# Nanobody swaps against trehalose 6-phosphate phosphatase

The target is trehalose 6-phosphate phosphatase from Hyphomicrobiales.

Target sequence: MRGVQKPPTLDLPAGQWALFLDIDGTLLEHASHPDAVFVSEELRGLLGNIEQRLGGALAFITGRSVSVADRLFHPLKLRVAGLYGLEHRLTPDGPVEVADAPADVAALADAIEAELGRNQVYIERKGPILAIHTRAAPHLLARATHLVEQALAQLPDGYRVILGNAGVELMPLEAAKGAAVRRFMTIPPFAGRRPVFLGDDAPDENGFEAINEAGGISIRIRPRGPTAAEYVLNDVSSAIGWLKANFETSPVP

Starting nanobody, numbered sequentially: QVQLQESGGGLEQPGGSLRLSCATSGVLEDFNILGWYRQAPGKQRELVATFTIDDDIYYADFVEGRFTISRDNAKNTVYLQMNGLRPEDTAVYYCHAMKNDYPRGRTARYWGQGTQVTVSS

Modelled complex:
């Protein structure tokens, strides 16, 4: 069990690294509503510089859809695994590939919404994924989780519940950040590189496992309880600082 | 393997009090959600009270302010103080916990064996 030490300064040439980034809680502070986040020009510039320095070996691995990620970071367009890898864009100019639609969860989402009321929590329908955001009403996390567990019992095999810091999600097993990382690692410019993954919440733990298996660098942001990540950083500011120190182009002496 | 063991159940008169305890073999701070469910004869198991690691507490409506959930991290124990007991509170009370199973990328769920609470009619 690791996750108590700070990540090292990286000592390999930039072209030997592949970088994978969660968005919320890693690059952006969490907000009470997922639509209330803001991406600064400084952050866009940083990510663009890192992508160039890595020769394109930079991707988002996010629970957000590809279209939402693109809108947040516009005009920057990176490689992306969205919806935990149910959507992905493997090349900057390539198509968005979407996994087959699983069983319809809309009726389950409607039932949960009726029980909880949208005014206290935000219920996000992300195709085959149902996410309940409780940051604005933290006392409702346990009740929301109970309702999602009941919904899971009504579905055929192939779904799971992921309990996050301020929410709970019901998703297909194929929605897995580790699988998304492994897929990127099979293609240029990622293939053959040593991977790095930064994330902040329970869905990222699957990604950390994939990174650890590959001998890469796994970093959990603002850890709470056990983590599979080898390293930790205290907050978003620390994550940004570490990225600048290791990946952004510096003046040559 | 996490184990949960309830105690403190028993027979009470209406209006009486009981304090349930749940000893865990794991560290309380490692769980995302801890709490209590109950199951009356012939009924489905229902949520009574829970808290998160941040002490965000939920009580079911039927509790009506009569029960209080709490914890002692040093003893790895969760409590349910039950006051103003009513015959309809008669049930087996189960301790419940959830935490993420990092190697498998999913949420692990744990249940105790239960402790009987009986309130005379």
């Amino acid at each position: 069990m690791r996750g108590v030490q700070k990540p090292p300064t990286l000592d390999l040439p930039a072209g030997q690294w592949a970088l994978f980034l969660d968005i919320d809680g890693t690059l952006l502070e969490h907000a009470s509503h997922p639509d209330a986040v803001f991406v600064s020009e400084e952050l866009r510039g940083l990510l663009g510089n890192i992508e160039q320095r890595l020769g394109g070996a930079l991707a988002f691995i996010t629970g957000r859809s590809v279209s939402v990620a693109d809108r947040l970071f516009h005009p920057l367009k990176l490689r992306v695994a969205g919806l935990y890898g149910l959507e992905h864009r493997l090349t900057p100019d390539g198509p968005v590939e979407v996994a087959d639609a699983p069983a319809d969860v809309a009726a389950l989402a409607d039932a949960i919404e009726a029980e909880l009321g949208r005014n206290q929590v935000y219920i996000e329908r992300k195709g085959p994924i149902l996410a309940i955001h409780t940051r604005a009403a933290p006392h409702l996390l346990a009740r929301a989780t109970h309702l999602v567990e009941q919904a899971l019992a009504q579905l055929p095999d192939g779904y799971r519940v992921i309990l996050g810091n301020a929410g709970v999600e019901l998703m297909p097993l194929e929605a897995a950040k580790g699988a998304a990382v492994r897929r990127f690692m099979t293609i240029p410019p990622f293939a053959g590189r040593r991977p790095v993954f930064l994330g902040d919440d329970a869905p990222d733990e699957n990604g950390f496992e994939a990174i650890n298996e590959a001998g890469g660098i796994s970093i959990r942001i603002r850890p709470r309880g056990p983590t599979a990540a080898e390293y930790v950083l205290n907050d978003v500011s620390s994550a940004i600082g570490w990225l600048k120190a290791n990946f952004e182009t510096s003046p040559v002496p | 393997q996490v184990q949960l063991q309830e105690s403190g159940g028993g027979l009470e008169q209406p209006g009486g009090s009981l304090r349930l305890s749940c000893a865990t073999s794991g560290v309380l701070e490692d769980f995302n959600i801890l709490g209590w469910y109950r199951q009356a004869p012939g009924k489905q198991r229902e949520l009574v009270a829970t808290f998160t690691i941040d002490d965000d507490i939920y009580y079911a409506d039927f509790v009506e302010g009569r029960f209080t959930i709490s914890r002692d991290n040093a003893k790895n124990t969760v409590y349910l103080q039950m006051n103003g007991l009513r015959p309809e509170d008669t049930a087996v009370y189960y301790c419940h916990a959830m935490k993420n199973d990092y190697p498998r990328g999913r949420t692990a769920r744990y249940w105790g064996q239960g402790t009987q609470v009986t309130v005379s009619s």

Every structure and binding outcome here comes from computational prediction, and none is measured experimentally.

## Step 1

The nanobody takes two swaps, isoleucine 33 to methionine in CDR1 and tyrosine 102 to aspartate in CDR3. It is predicted to bind more weakly than the starting design, which remains the baseline.

Met33 keeps isoleucine's contacts with target Ala142, Thr145 and Leu163 and adds Leu141. Asp102, however, loses the ring's hold on target Glu205 and Pro226. A short, negative side chain plausibly fits poorly beside a glutamate, though neither swap is tested alone.

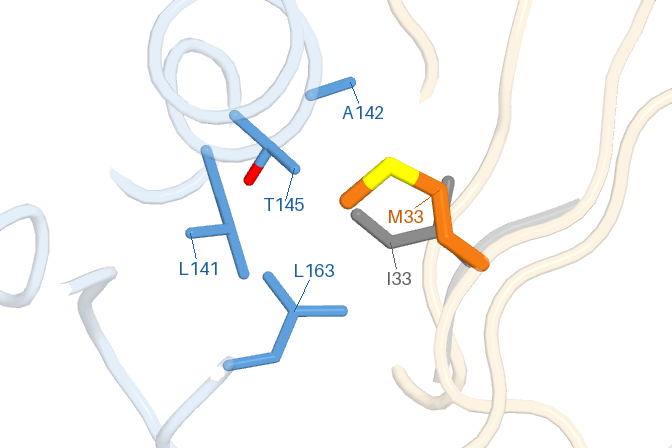
Isoleucine 33 (old side chain, gray) to methionine (new, orange), with target Leu141, Ala142, Thr145 and Leu163 (blue). Throughout, dashed lines are the polar contacts of just the one model drawn; only those that persist from model to model count as bonds in the text.

## Step 2

Changing threonine 107 to tyrosine in CDR3 is predicted to destabilize the complex severely. Thr107 hydrogen-bonds to the backbone of Val161 and Leu163 in a target strand, whereas the variant cannot be placed reliably. The ring is probably too bulky for so close an approach.

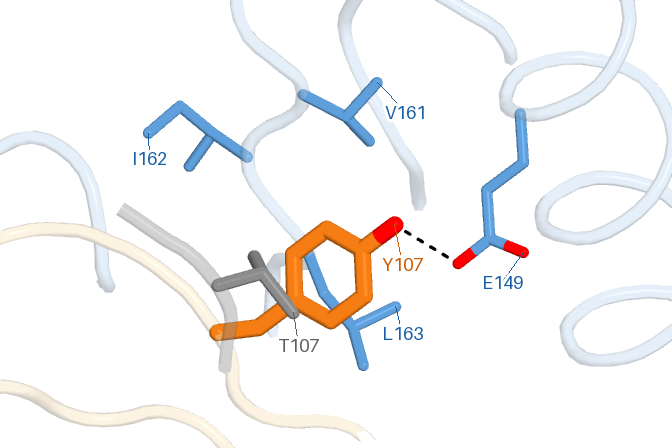
Threonine 107 to tyrosine, with target Glu149, Val161, Ile162 and Leu163.

## Step 3

Isoleucine 57 to aspartate in CDR2 comes with threonine 107 to asparagine. Predicted binding is far weaker.

No dependable binding arrangement emerges. The nanobody's Ile57 only grazes target His139, so suspicion falls on disturbing Thr107's bonds to the strand, but the new charge at 57 could also contribute.

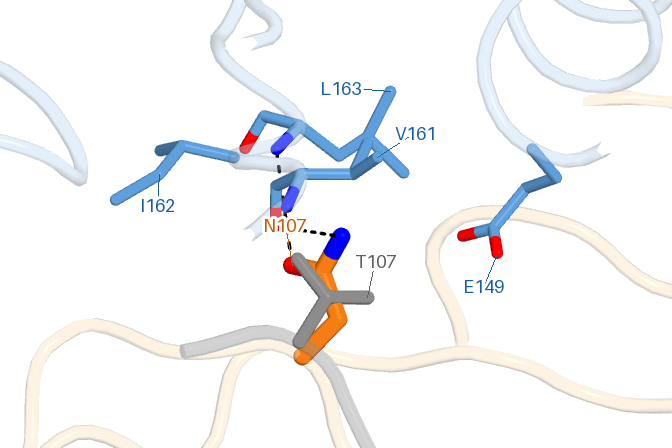
Threonine 107 to asparagine, with target Glu149, Val161, Ile162 and Leu163.

## Step 4

Swapping tyrosine 102 to phenylalanine leaves predicted binding essentially unchanged. The ring still rests against target Glu205 and Pro226 and now also meets Thr227, suggesting that the hydroxyl is dispensable. The baseline stays.

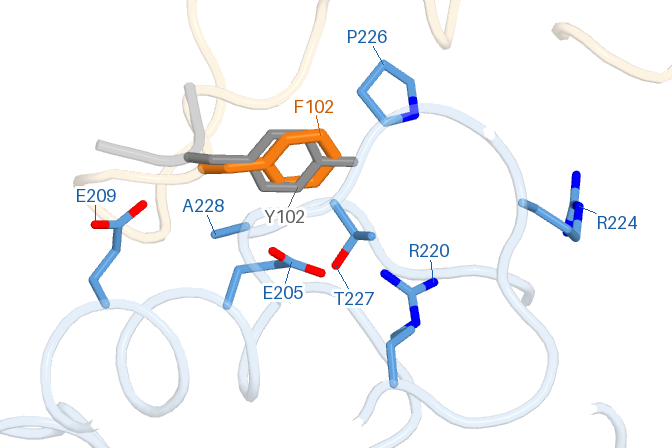
Tyrosine 102 to phenylalanine, with target residues including Glu205, Pro226 and Thr227.

## Step 5

With aspartate 54 to glutamine in CDR2, the nanobody is predicted to bind about as tightly as the baseline, which is retained.

The salt bridge to target Arg224 dwindles to a glancing contact, and nanobody Thr50 leaves target Ala142. The bridge apparently adds little, perhaps because water competes for these charges.

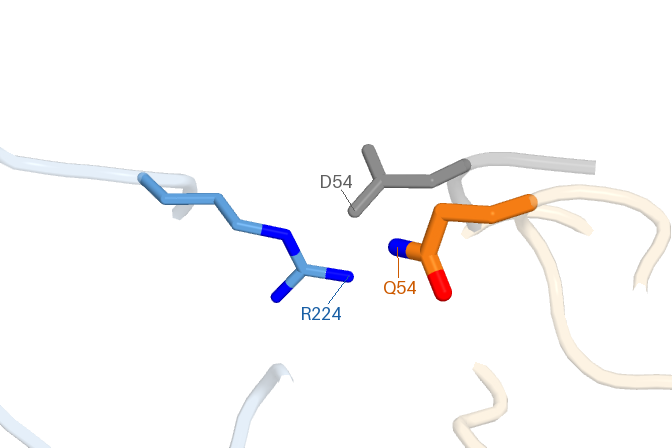
Aspartate 54 to glutamine, with target Arg224.

## Step 6

Tyrosine 102 to isoleucine and arginine 109 to serine, both in CDR3, are predicted to stabilize the complex. This becomes the baseline.

Ile102 keeps target Glu205 and Pro226 and adds Glu209 and Thr227, so a branched hydrocarbon may fit well between that helix and loop. Ser109 gives up arginine's salt bridge and only brushes target Glu149. The pair succeeds without that bridge, but the credit cannot be divided.

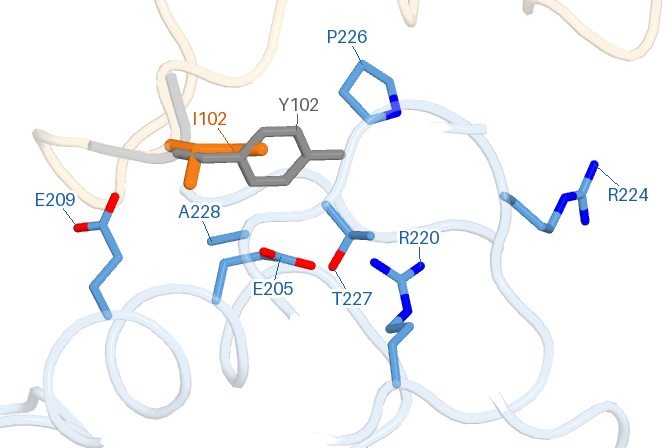
Tyrosine 102 to isoleucine, with target residues including Glu205, Glu209, Pro226 and Thr227.

## Step 7

Proline 103 to asparagine, together with threonine 107 to tryptophan, makes the nanobody bind far more weakly in the prediction.

The variant has no trustworthy placement. In the baseline, Pro103 merely skims target Glu209, while Thr107 pairs backbone to backbone with target Val161 and both bonds to and rests on Leu163. Tryptophan likely crowds this strand, and losing proline may also loosen CDR3.

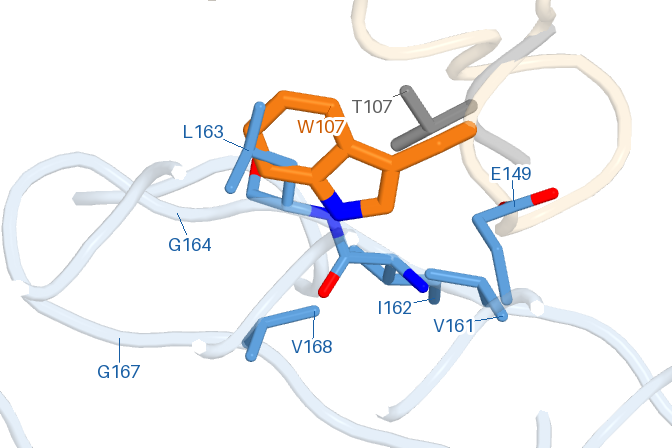
Threonine 107 to tryptophan, overlaid on the earlier design's pose, with target residues including Val161, Ile162 and Leu163.

## Step 8

The swap of arginine 106 to leucine in CDR3 is predicted to weaken binding.

Arg106 lies against target Arg160, whereas leucine makes only faint contact with Arg160, Val161 and Ile162. New contacts from nanobody Tyr58 to target Leu140 and from Ile102 to target Ala228 do not compensate. Arginine's length and flat end may suit this spot despite the like charges.

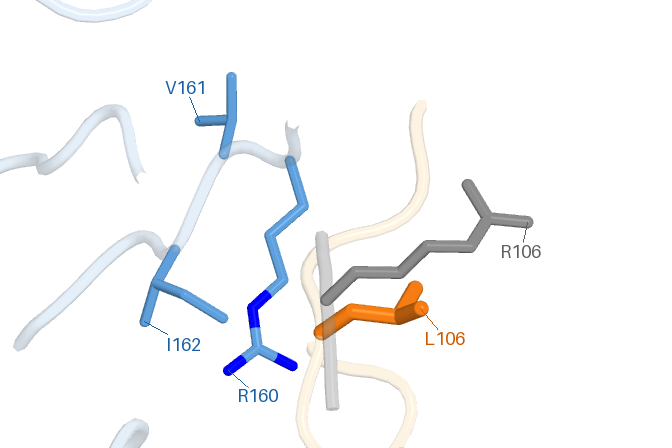
Arginine 106 to leucine, with target Arg160, Val161 and Ile162.

## Step 9

Tyrosine 58 to aspartate in CDR2 is combined with glycine 105 to asparagine in CDR3. The nanobody is predicted to bind more tightly, and both swaps enter the baseline.

Where tyrosine leans on target Arg143, Asp58 forms a salt bridge with it and also contacts His139. Asn105 preserves the backbone hydrogen bond to target Arg160, and its side chain reaches Asn206. Nanobody Ile33 also gains target Leu141. Either the charge pairing or the added polar surface could explain the gain.

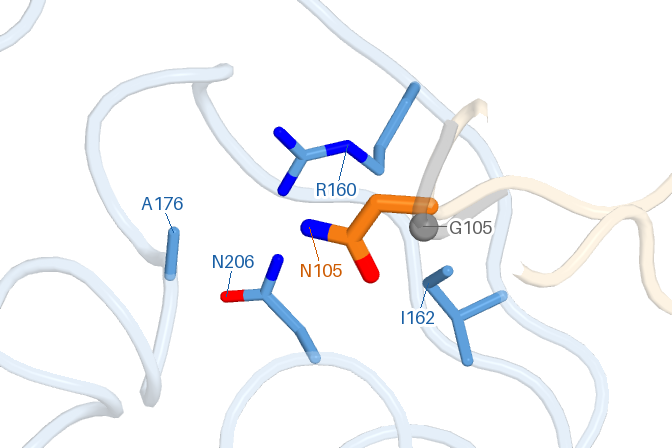
Glycine 105 to asparagine, with target Arg160, Ile162, Ala176 and Asn206.

## Step 10

Aspartate 30 to proline in CDR1, paired with aspartate 58 to tyrosine, has no clear effect on predicted binding. The baseline holds.

Pro30 sits against target Pro226, just as aspartate does. Tyr58 trades the salt bridge for simple contact with target Arg143. That bridge may therefore be optional, unless proline offsets its loss.

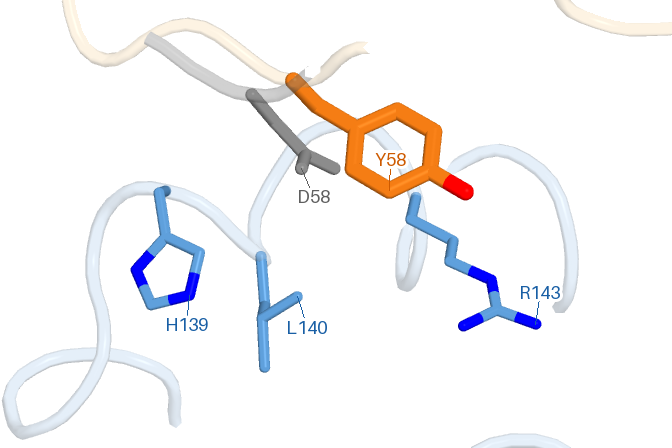
Aspartate 58 to tyrosine, with target His139, Leu140 and Arg143.

## Step 11

Changing threonine 107 to alanine is predicted to stabilize the complex, giving a new baseline.

Alanine loses the hydrogen bond to target Leu163 but keeps the backbone pairing with Val161 and nestles against both. Nanobody Asn100 now rests on Leu163 too, while Ile33 leaves it and Ile102 leaves target Glu209. Given the results with tyrosine, asparagine and tryptophan, small size seems to matter more here than a hydroxyl.

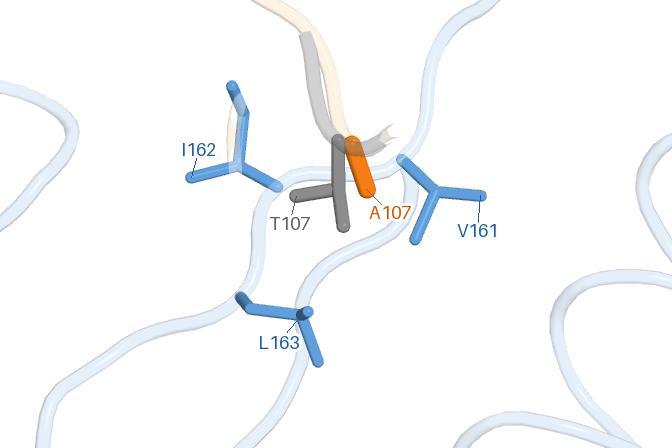
Threonine 107 to alanine, with target Val161, Ile162 and Leu163.

## Step 12

Weaker binding is predicted for aspartate 58 to asparagine plus serine 109 to alanine.

Neutral Asn58 loses the salt bridge and only grazes target His139 and Arg143, while Ala109 drops serine's faint contact with target Glu149. Asparagine offers neither aspartate's charge nor tyrosine's broad face, a possible explanation that the second swap leaves uncertain.

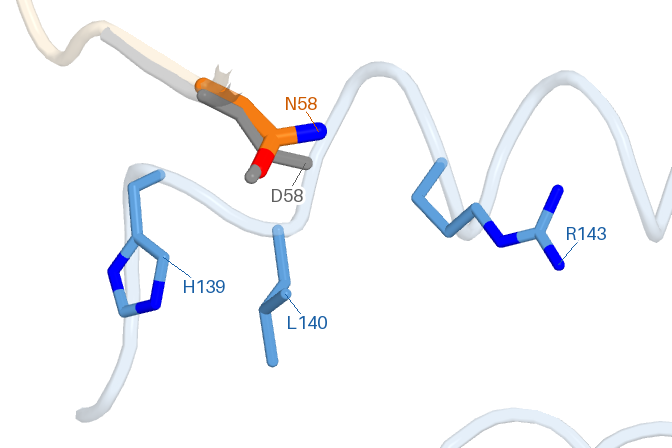
Aspartate 58 to asparagine, with target His139, Leu140 and Arg143.

## Step 13

Isoleucine 33 to valine and proline 103 to isoleucine are predicted to destabilize the complex.

The shorter Val33 keeps target Leu141 and Ala142 but no longer reaches Thr145. Ile103 has no lasting target contact, although its neighbor Ile102 regains target Glu209. Looser contact with the helix or a less rigid CDR3 could be responsible.

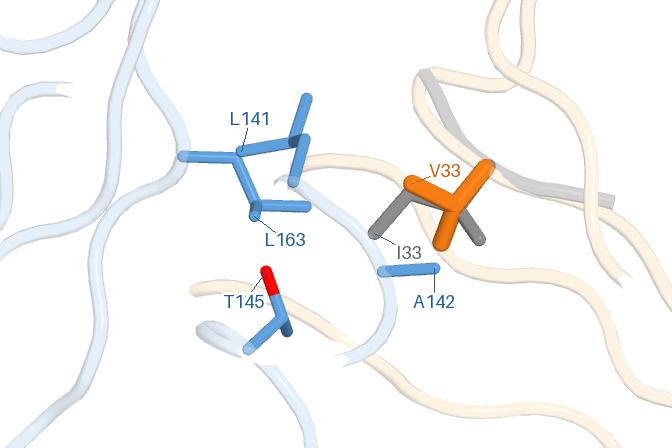
Isoleucine 33 to valine, with target Leu141, Ala142, Thr145 and Leu163.

## Step 14

With threonine 50 to valine in CDR2 and aspartate 58 to tyrosine, the nanobody is predicted to bind much more weakly.

It shifts on the target. Val50 loses target Ala142, and Tyr58 keeps His139 but not Arg143. Nanobody Ile33 leaves target Ala142 and Thr145, Thr52 slides from target Leu141 to Pro138, and Asp54 finds target Arg135. Since Tyr58 is tolerated in step 10, losing Thr50's hydroxyl is the likelier cause, though the backgrounds differ and the contacts do not show why it would matter.

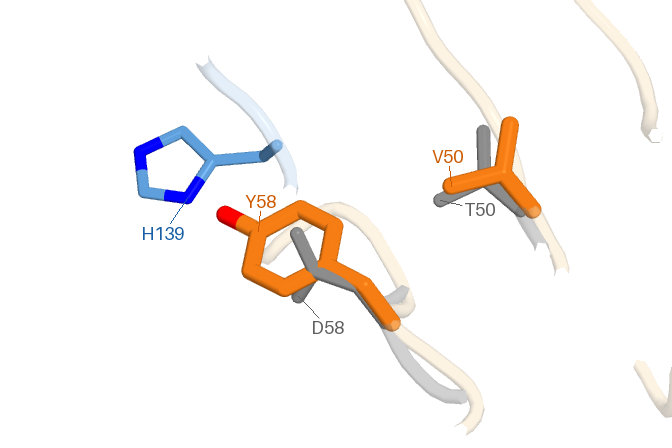
Aspartate 58 to tyrosine and threonine 50 to valine, with the old binder overlaid on the new pose and target His139 drawn.

## Step 15

Threonine 52 to aspartate in CDR2 and methionine 98 to valine in CDR3 leave the predicted stability about level, so neither is kept.

Asp52 only skims target Pro138 and Leu141, and Val98 retains target Leu163 but loses Thr145 and Glu149. Nanobody Ala107 leaves Leu163, while Ile33, Tyr37 and Ile102 gain target Leu163, His146 and Glu209, respectively. These gains may balance the losses.

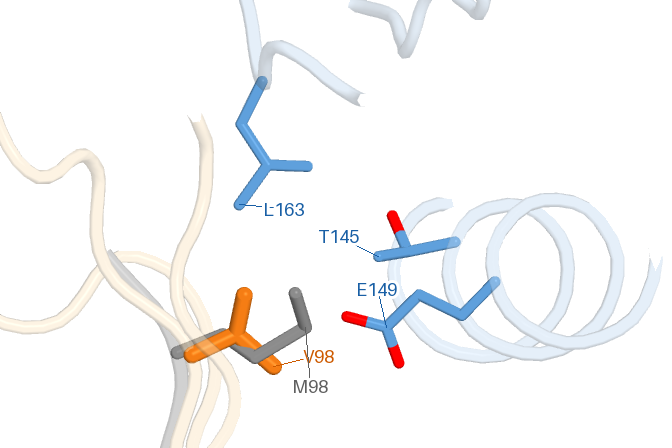
Methionine 98 to valine, with target Thr145, Glu149 and Leu163.

## The resulting design

The best design is the baseline from step 11, carrying Asp58, Ile102, Asn105, Ala107 and Ser109. It is predicted to bind far more tightly than the start, with a confidently modelled interface.

Final sequence: QVQLQESGGGLEQPGGSLRLSCATSGVLEDFNILGWYRQAPGKQRELVATFTIDDDIDYADFVEGRFTISRDNAKNTVYLQMNGLRPEDTAVYYCHAMKNDIPRNRAASYWGQGTQVTVSS

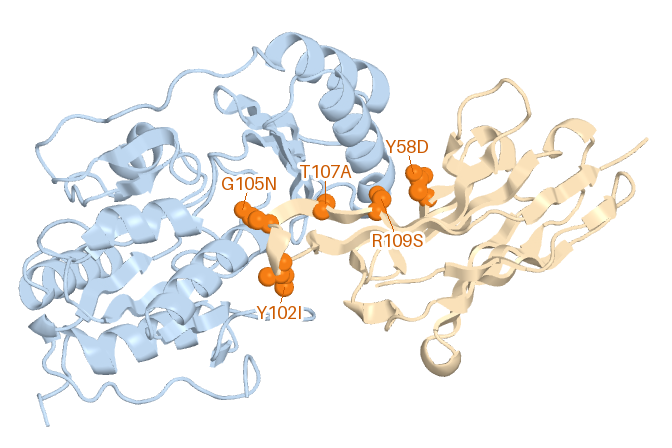
The final complex, with the target pale blue, the nanobody pale orange and side chains that differ from the start as orange spheres.

## What this target wants

The predictions favor a CDR3 that lies close along the target strand from Arg160 to Leu163, held by backbone hydrogen bonds. Nanobody position 107 does best with alanine, and larger residues there should be avoided. Beside it, arginine beats leucine at 106, and Asn105 reaches target Asn206. Position 102 favors a sizeable nonpolar side chain near target Glu205 and Pro226, with isoleucine in the best design and aspartate a poor prospect.

Against the target helix bearing Leu141, Ala142 and Thr145, the predictions favor keeping nanobody Ile33 and Thr50, although their replacements are tested only in pairs. The same caution applies to keeping Pro103. Position 58 accepts aspartate or tyrosine facing target Arg143, while asparagine looks less suitable. The salt bridges to target Arg224 and Glu149 appear expendable, so the predictions put close fit ahead of charge pairing.